The binder covers a sheet of strands on the pig carbohydrate-binding protein AWN, a surface of aromatic and small hydrophobic side chains with scattered charges, bordered by proline-rich loops. It is a helical minibinder of 93 residues, and its first two helices lie across this surface. All the structures and binding effects here are computed rather than measured, so they may be mistaken.

Target sequence: AWNRRSRSCGGVLRDPPGKIFNSDGPQKDCVWTIKVKPHFHVVLAIPPLNLSCGKEYVELLDGPPGSEIIGKICGGISLVFRSSSNIATIKYLRTSGQRASPFHIYYYADPEGPLQFPYFDRQTIIATEKNIP

Starting binder: SELDDLKDALGQARKDLKFSKNLLKEFKKGGDPNEIRGAMMAAEYLRNRALYAVKLAEKSKNAKDPEFKKLVKEYKKVAKEIKEVYDEMKKLL

Structure prediction before any mutation:
Amino acid sequence: AWNRRSRSCGGVLRDPPGKIFNSDGPQKDCVWTIKVKPHFHVVLAIPPLNLSCGKEYVELLDGPPGSEIIGKICGGISLVFRSSSNIATIKYLRTSGQRASPFHIYYYADPEGPLQFPYFDRQTIIATEKNIP
Amino acid sequence: SELDDLKDALGQARKDLKFSKNLLKEFKKGGDPNEIRGAMMAAEYLRNRALYAVKLAEKSKNAKDPEFKKLVKEYKKVAKEIKEVYDEMKKLL
Repeated sequence: AWNRRSRSCGGVLRDPPGKIFNSDGPQKDCVWTIKVKPHFHVVLAIPPLNLSCGKEYVELLDGPPGSEIIGKICGGISLVFRSSSNIATIKYLRTSGQRASPFHIYYYADPEGPLQFPYFDRQTIIATEKNIP
Repeated sequence: SELDDLKDALGQARKDLKFSKNLLKEFKKGGDPNEIRGAMMAAEYLRNRALYAVKLAEKSKNAKDPEFKKLVKEYKKVAKEIKEVYDEMKKLL
């Protein structure tokens, strides 16, 4: 049986806040696209992932699938990312035969406008790149 | 308007707080330490966002408007409650 609450590999996610849960399954690659209201931005809170580096990783995209990849993560430190638009994409990729490591990523919406939090410390964003071989 | 922006931000912050409280409830039943640390990081971000929004709102030309002041007070309360959730999560580690 299937329903919206049991979806474990990819999909379009709306109505933040929420979480993404990755688990082992038949699909090799999973793609989650988070869409928020047009005058908001997507915020991803990514805890330290404990993936098998070289065999699985997460790509962060600033926009829909096909957009600029802003980070590749297999482990390391936690980070917060804020999209430039109302859409962000998370891709999970693994090599054939690799068992998918479980993880959670949390997503939120930030308002656009004069009360906009300056969403990044440049040091925090730069740290996302150092975990990719 | 700036008032509408504040209402939207506060509305979202209340949803975020409810979500964080639900995560804490689940973690008290047993939680993976990395999930808890991730939720704590998110709570810290959300609180900092709330405090920054309050700071900007208090410097606004609308800062003396009674409805604006009411919303700022409510936002401060949300920020305080997010901190409390953060502290409770920390106790589970």

Each trial makes substitutions in the current lead, the best binder so far.

## Trial 1: positions 19, 39 and 45

What happens on changing phenylalanine 19 to serine, alanine 39 to isoleucine and tyrosine 45 to proline? Phe19 covers the target's Pro17, Gly18, Tyr106 and Tyr108, and Ala39 also meets Tyr106. Binder Tyr45 lies against target Val43, Val80 and Phe117 and hydrogen-bonds to Asp110.

The variant ranks far worse. Ser19 keeps only Pro17, Ile39 grazes Tyr106, and Pro45 loses the tyrosine's partners for others. Removing two rings probably hollows out the interface, and proline may distort the second helix.

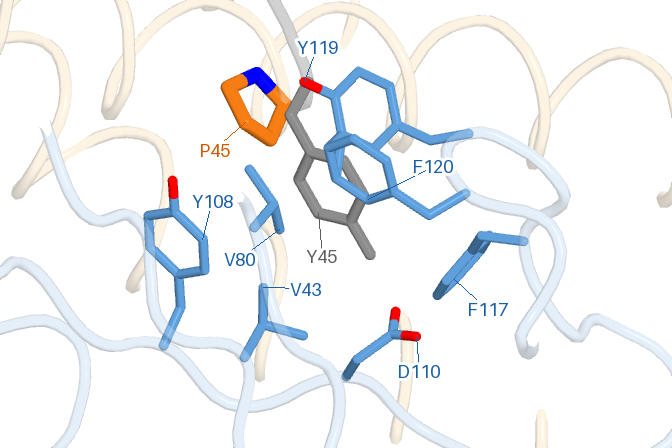
Tyrosine 45 to proline, with the old side chain gray, the new one orange and target residues, including Val43, Val80 and Asp110, blue. Dashes in these pictures mark polar contacts in a single prediction; some don't hold up in repeat predictions, and the text doesn't count them.

## Trial 2: positions 16, 45 and 57

How about aspartate 16 to asparagine, tyrosine 45 to glutamate and alanine 57 to isoleucine? Asp16 rests on target Tyr108, Tyr45 spans the two valines and Asp110, and Ala57 brushes target Leu115.

The predicted loss is large. Asn16 and Glu45 make only glancing contacts, and Ile57 finds no lasting partner. Glutamate seems poorly suited to a hydrophobic patch beside an aspartate.

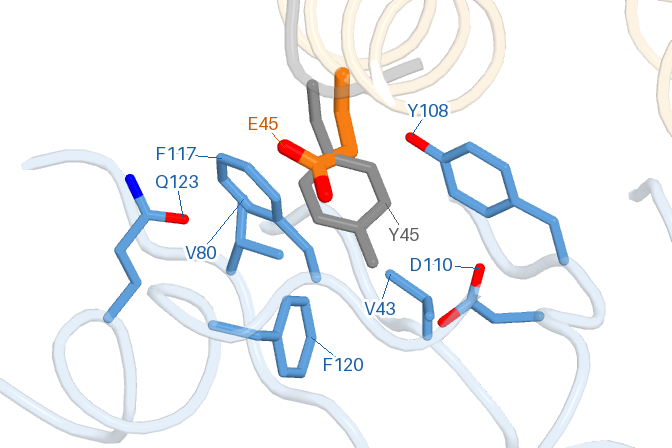
Tyrosine 45 to glutamate, with target Val43, Val80 and Asp110.

## Trial 3: positions 6 and 49

What follows from leucine 6 to phenylalanine and arginine 49 to serine? Leu6 touches target Leu115. Arg49 forms a salt bridge with target Asp110, hydrogen-bonds to the Ala109 backbone and leans on Phe117.

The ranking holds about level, so the lead stays. Phe6 still meets Leu115, while Ser49 retains only Phe117. The arginine's bonds may be worth little once the cost of shedding water is paid.

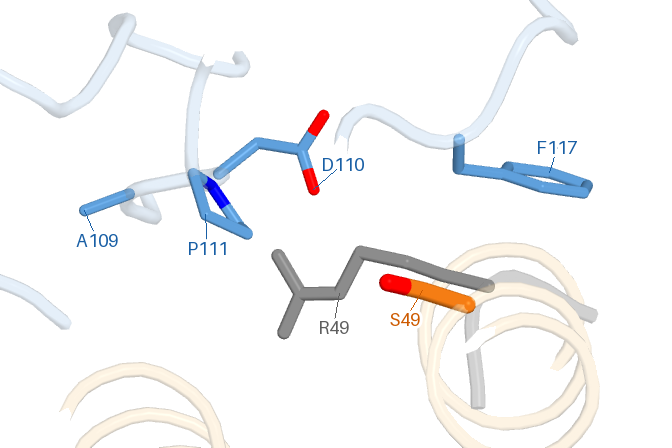
Arginine 49 to serine, with target Ala109, Asp110 and Phe117.

## Trial 4: positions 45, 49 and 52

What do tyrosine 45 to phenylalanine, arginine 49 to isoleucine and tyrosine 52 to phenylalanine do? Tyr45 and Arg49 both bond to target Asp110, and Tyr52 sits against target Phe117 and Pro118.

This design scores far below the lead. Phe45 keeps the valines and Phe52 reaches more target rings, but neither Phe45 nor Ile49 can hydrogen-bond to Asp110 through its side chain. Covering that charge without a polar partner is a plausible cost.

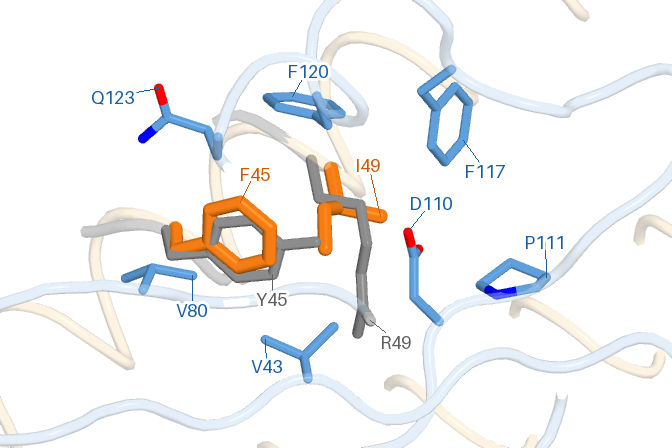
Tyrosine 45 to phenylalanine and arginine 49 to isoleucine, with target Val43, Val80, Asp110 and Phe117.

## Trial 5: positions 45 and 57

How do tyrosine 45 to leucine and alanine 57 to tyrosine fare? Tyr45 joins the target's valine patch to Asp110, while Ala57 only skims target Leu115.

They rank worse, and the binder shifts on the surface. Leu45 touches target Val43 and Tyr119, and Tyr57 makes no consistent contact. Hydrophobic character alone appears insufficient at position 45.

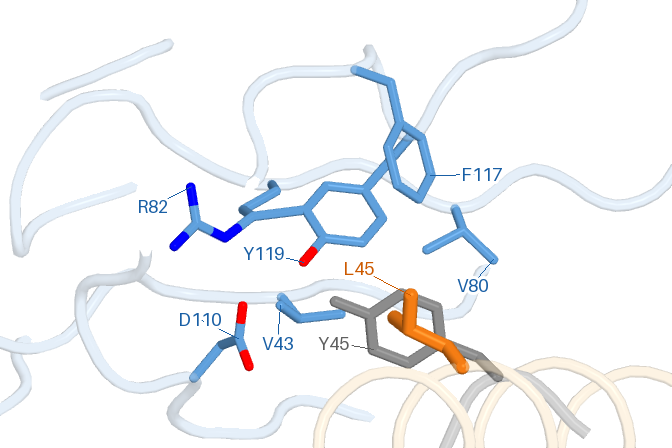
Tyrosine 45 to leucine, with target Val43, Val80, Asp110 and Tyr119.

## Trial 6: positions 6, 35 and 46

What comes of leucine 6 to phenylalanine, glutamate 35 to aspartate and leucine 46 to alanine? The old side chains contact the target's Leu115, His104 and Tyr108, respectively.

The result is a predicted loss. Phe6 and Asp35 preserve their contacts, but Ala46 hardly reaches Tyr108, and binder Phe19 loses that ring too. Thinner packing around Tyr108 is the likeliest explanation, though no substitution is tested alone.

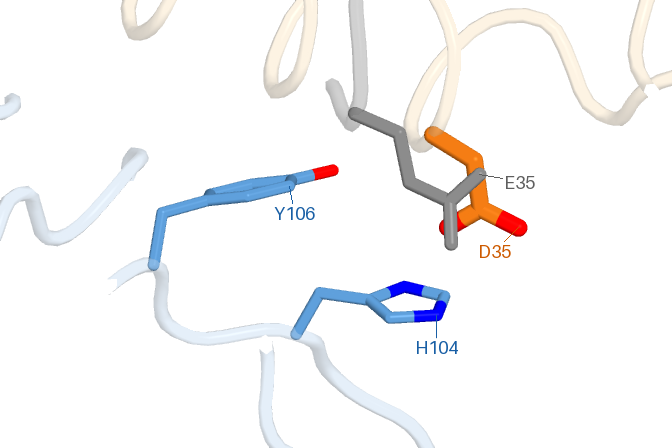
Glutamate 35 to aspartate, with target His104 and Tyr106.

## Trial 7: positions 6, 34 and 52

What about leucine 6 to isoleucine, asparagine 34 to isoleucine and tyrosine 52 to phenylalanine? Leu6 meets target Leu115, Asn34 grazes target Pro47 and Pro48, and Tyr52 lies on target Phe117 and Pro118.

It is roughly a tie, and the lead stands. Ile6 lets go of Leu115, Phe52 picks it up, and Ile34 stays marginal. This edge of the interface seems tolerant of rearrangement.

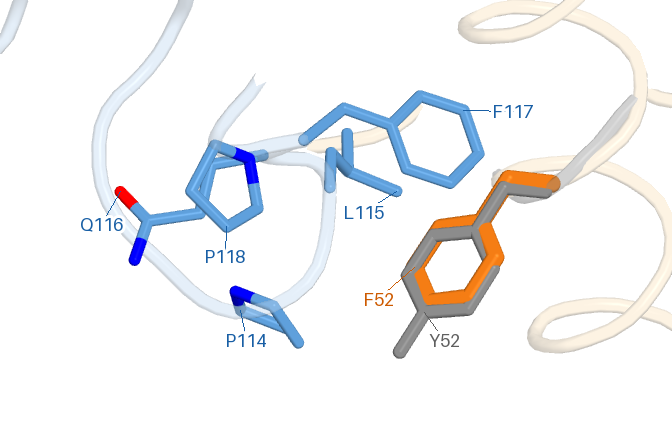
Tyrosine 52 to phenylalanine, with target Leu115, Phe117 and Pro118.

## Trial 8: positions 6 and 9

Where do leucine 6 to valine and alanine 9 to isoleucine leave the design? Leu6 rests against target Leu115, and Ala9 just reaches target Pro111.

It scores about even with the lead and is not kept. Ile9 settles onto Pro111 as Val6 draws back from Leu115, so the effects may cancel.

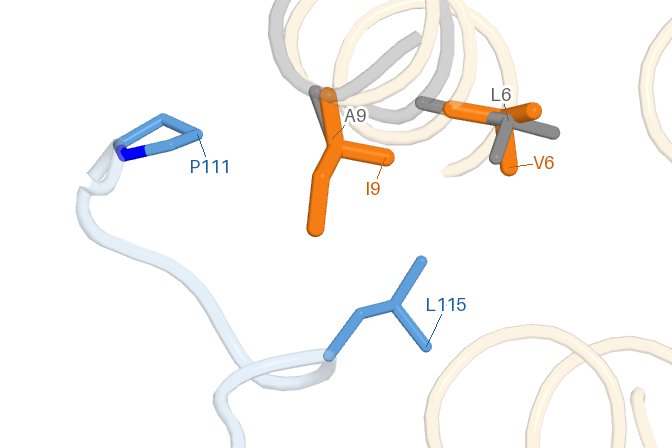
Alanine 9 to isoleucine and leucine 6 to valine, with target Pro111 and Leu115.

## Trial 9: positions 8, 49 and 52

What happens with aspartate 8 to glutamate, arginine 49 to serine and tyrosine 52 to lysine? Asp8 brushes target Phe40, Arg49 bonds to target Ala109 and Asp110, and Tyr52 contacts target Phe117 and Pro118.

The combination ranks better and becomes the current lead. Glu8 lies against Phe40 and forms a salt bridge with target Lys37. Ser49 hydrogen-bonds to Asp110, Lys52 meets target Pro114 and Gln116, and binder Tyr45 adds a hydrogen bond to target Arg82. Glutamate's extra reach may help, but the credit cannot be divided.

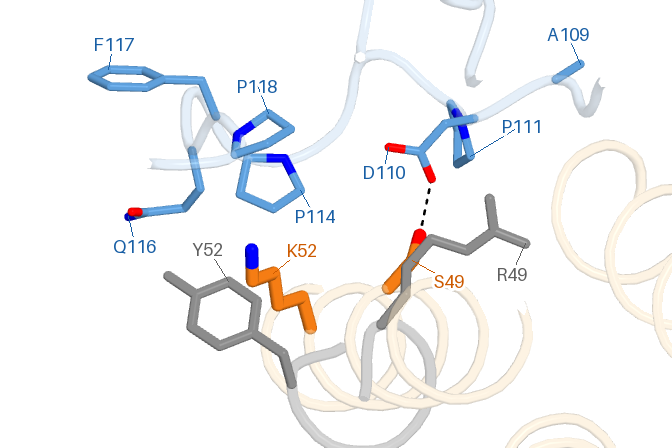
Arginine 49 to serine and tyrosine 52 to lysine, with target Asp110, Pro114, Gln116 and Phe117.

## Trial 10: positions 16 and 68

How do aspartate 16 to glutamine and phenylalanine 68 to methionine compare? Asp16 touches target Tyr108, while Phe68, in the third helix, has no regular contact with AWN.

They bring a predicted gain, and both carry forward. Gln16 keeps Tyr108, adds target Pro17 and hydrogen-bonds to the backbone of target Ala109. The longer, neutral amide probably fits better here. Met68 stays off the interface, although it could matter within the binder.

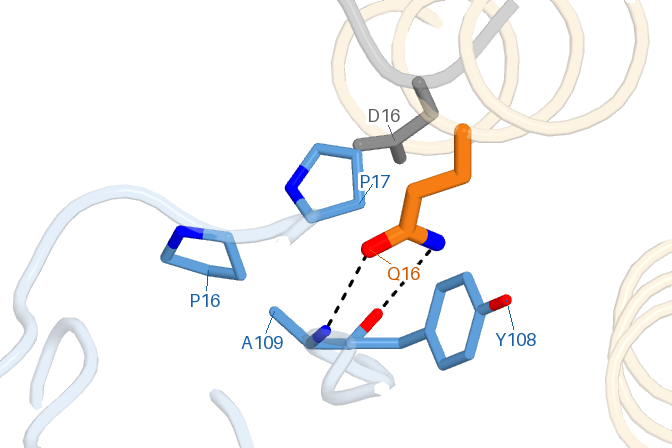
Aspartate 16 to glutamine, with target Pro17, Tyr108 and Ala109.

## Trial 11: positions 41 and 52

What is the effect of methionine 41 to lysine and lysine 52 to tyrosine? Met41 lies along target Ser78, Leu79 and Val80. In the current lead, Lys52 has no stable partner on the target.

The ranking is essentially unchanged, and neither is kept. Lys41 retains Ser78 and Val80, and Tyr52 finds target Phe117 and Tyr119. Lysine's hydrocarbon stem may stand in for methionine.

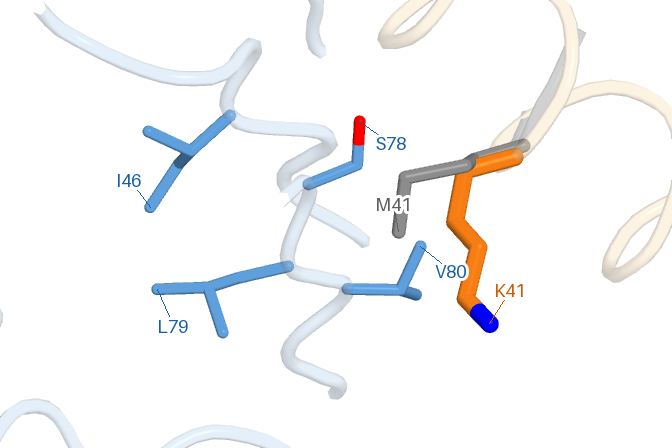
Methionine 41 to lysine, with target Ser78, Leu79 and Val80.

## Trial 12: positions 27 and 38

What do phenylalanine 27 to tryptophan and glycine 38 to tyrosine bring? Both old residues lightly touch target Tyr106, and Gly38 also skirts target Ala45 and Pro47.

The variant is expected to be a weaker binder. Trp27 stays peripheral, while Tyr38 spreads over target Ala45, Ile46, Pro47 and Tyr106 and hydrogen-bonds to His104. Those additions do not explain the loss. The bulk may disturb the fit elsewhere, since binder Asn34 slips off target Pro48.

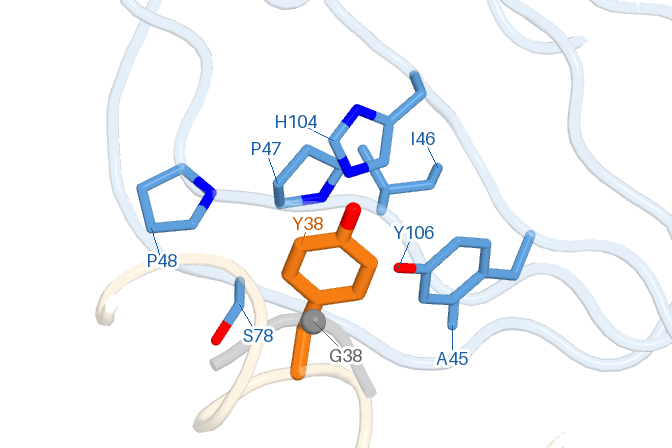
Glycine 38 to tyrosine, with target Ala45, Pro47, His104 and Tyr106.

## Trial 13: positions 16 and 52

What follows from glutamine 16 to aspartate and lysine 52 to tyrosine? Gln16 engages the target's Pro17, Tyr108 and Ala109 backbone, while Lys52 lacks a settled contact.

The pair scores below the lead. Tyr52 reaches target Pro114 and Leu115, but Asp16 keeps only Tyr108. Because Tyr52 is part of a tie in trial 11, losing the glutamine is the likelier cause.

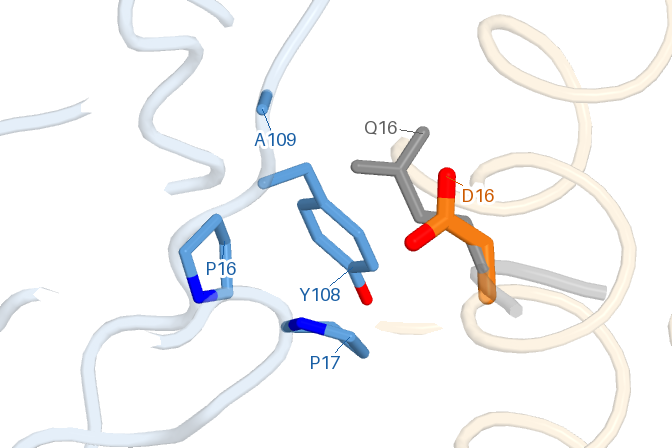
Glutamine 16 to aspartate, with target Pro17, Tyr108 and Ala109.

## Trial 14: positions 37 and 41

How about arginine 37 to lysine and methionine 41 to alanine? Arg37 makes no persistent contact with AWN, and Met41 covers target Ser78, Leu79 and Val80.

A slight predicted gain makes this the current lead. The binder's Lys37 rests on target Pro48, while Ala41 only grazes Ser78 and Val80. Methionine's packing appears dispensable, though either substitution could supply the gain.

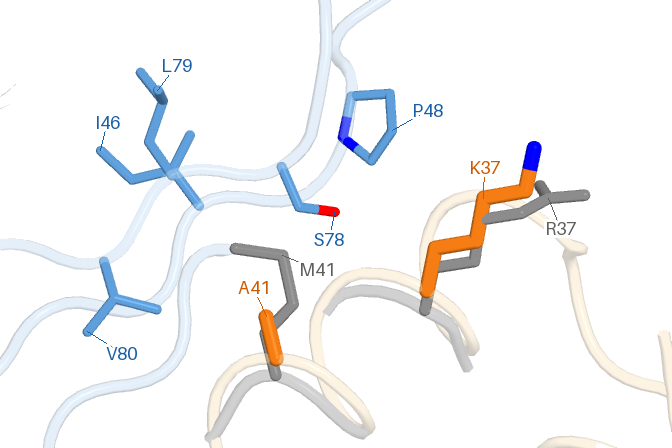
Methionine 41 to alanine and arginine 37 to lysine, with target Pro48, Ser78 and Val80.

## Trial 15: positions 16, 41 and 49

What comes of glutamine 16 to aspartate, alanine 41 to methionine and serine 49 to lysine? Gln16 bonds to the target's Ala109 backbone, Ala41 skims target Ser78 and Val80, and Ser49 bonds to target Asp110.

The design ranks far worse. Met41 packs broadly and Lys49 forms a salt bridge with Asp110, but Asp16 gives up the backbone bond and binder Glu8 loses its hold on target His39. Position 16 is again a suspect, although the contacts do not clearly explain so large a drop.

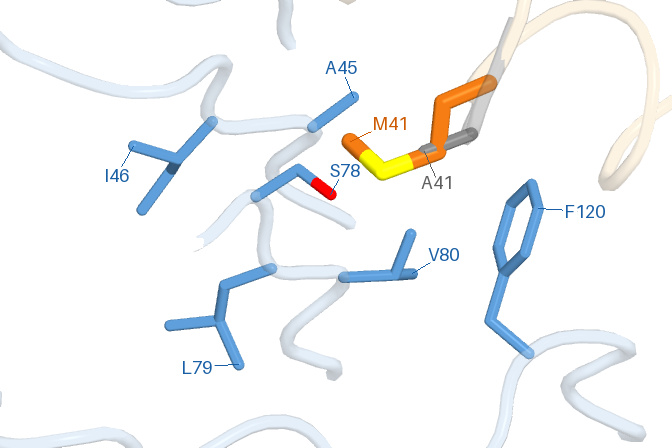
Alanine 41 to methionine, with target Ala45, Ile46, Ser78, Leu79 and Val80.

## Trial 16: positions 12 and 15

How do glutamine 12 to leucine and lysine 15 to aspartate fare? Gln12 sits against target Phe40 and Ala109 and hydrogen-bonds to the Pro16 backbone. Lys15 brushes target Pro17.

They rank about level, leaving the lead in place. Leu12 keeps the packing without the hydrogen bond, and binder Asp15 remains at the fringe. Filling the space may be what matters at position 12.

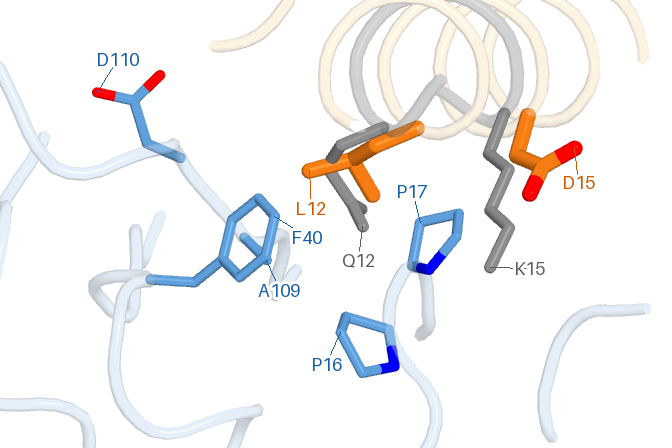
Glutamine 12 to leucine and lysine 15 to aspartate, with target Pro16, Pro17, Phe40 and Ala109.

## Trial 17: positions 8, 19 and 34

What happens with glutamate 8 to tryptophan, phenylalanine 19 to methionine and asparagine 34 to tryptophan? Glu8 bonds to target Lys37 and His39, Phe19 covers the patch around target Tyr106 and Tyr108, and Asn34 hydrogen-bonds to the target's Pro48 backbone.

There is a large predicted loss, and the binder changes position. Met19 keeps the phenylalanine's partners. Both tryptophans touch the target, but the polar bonds at their positions disappear, which together with their bulk may unseat the helices.

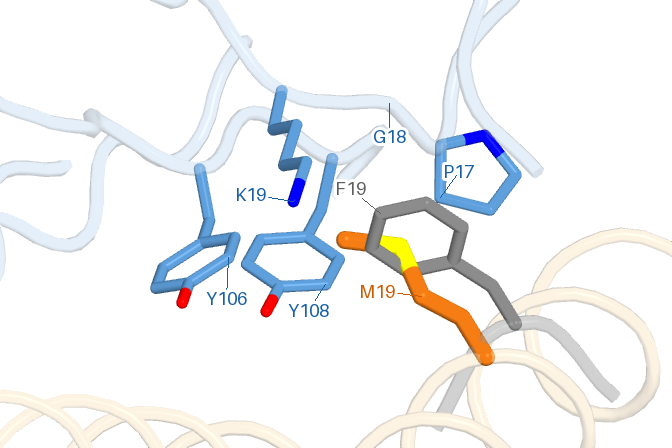
Phenylalanine 19 to methionine, with target Pro17, Gly18, Tyr106 and Tyr108.

## What AWN asks of a binder

The best design comes from trial 14 and includes the substitutions of trials 9 and 10. It differs from the start by Glu8, Gln16, Lys37, Ala41, Ser49, Lys52 and Met68, ranks far better, and has a confidently predicted interface.

Final binder: SELDDLKEALGQARKQLKFSKNLLKEFKKGGDPNEIKGAMAAAEYLRNSALKAVKLAEKSKNAKDPEMKKLVKEYKKVAKEIKEVYDEMKKLL

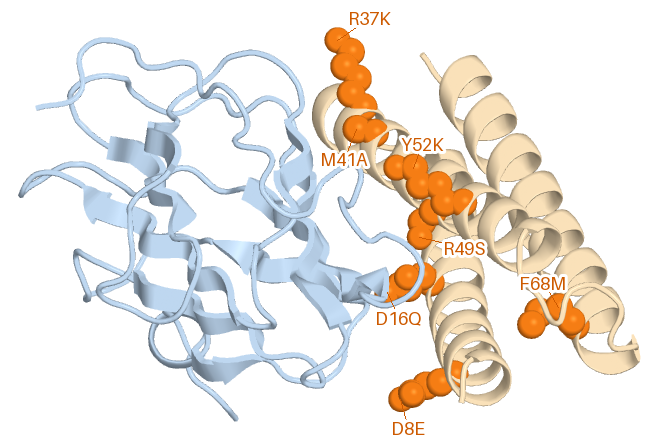
The final complex, with the target pale blue, the binder pale orange and side chains that differ from the start as orange spheres.

The predictions favor a hydrophobic center, with binder Phe19, Leu23, Ala42 and Leu46 covering target Tyr106 and Tyr108. They also favor tyrosine at binder position 45, its ring on target Val43 and Val80 and its hydroxyl bonded to Arg82 and Asp110. Every variant replacing it ranks lower, though always alongside other substitutions.

Around that center, they favor polar side chains with suitable reach: glutamate at 8 for target Lys37 and His39, glutamine at 16 for the target's Ala109 backbone, and a hydrogen-bonding partner at 49 for target Asp110, where serine suffices. Binder Asn34 and Lys37 meet target Pro48, and binder Glu35 bonds to target His104. Binder positions 6, 12, 41 and 52 appear more forgiving.

The predictions weigh against returning to aspartate at 16, small side chains at 19 or 46, bulky rings at 8, 34 or 38, and leaving target Asp110 covered without a polar partner.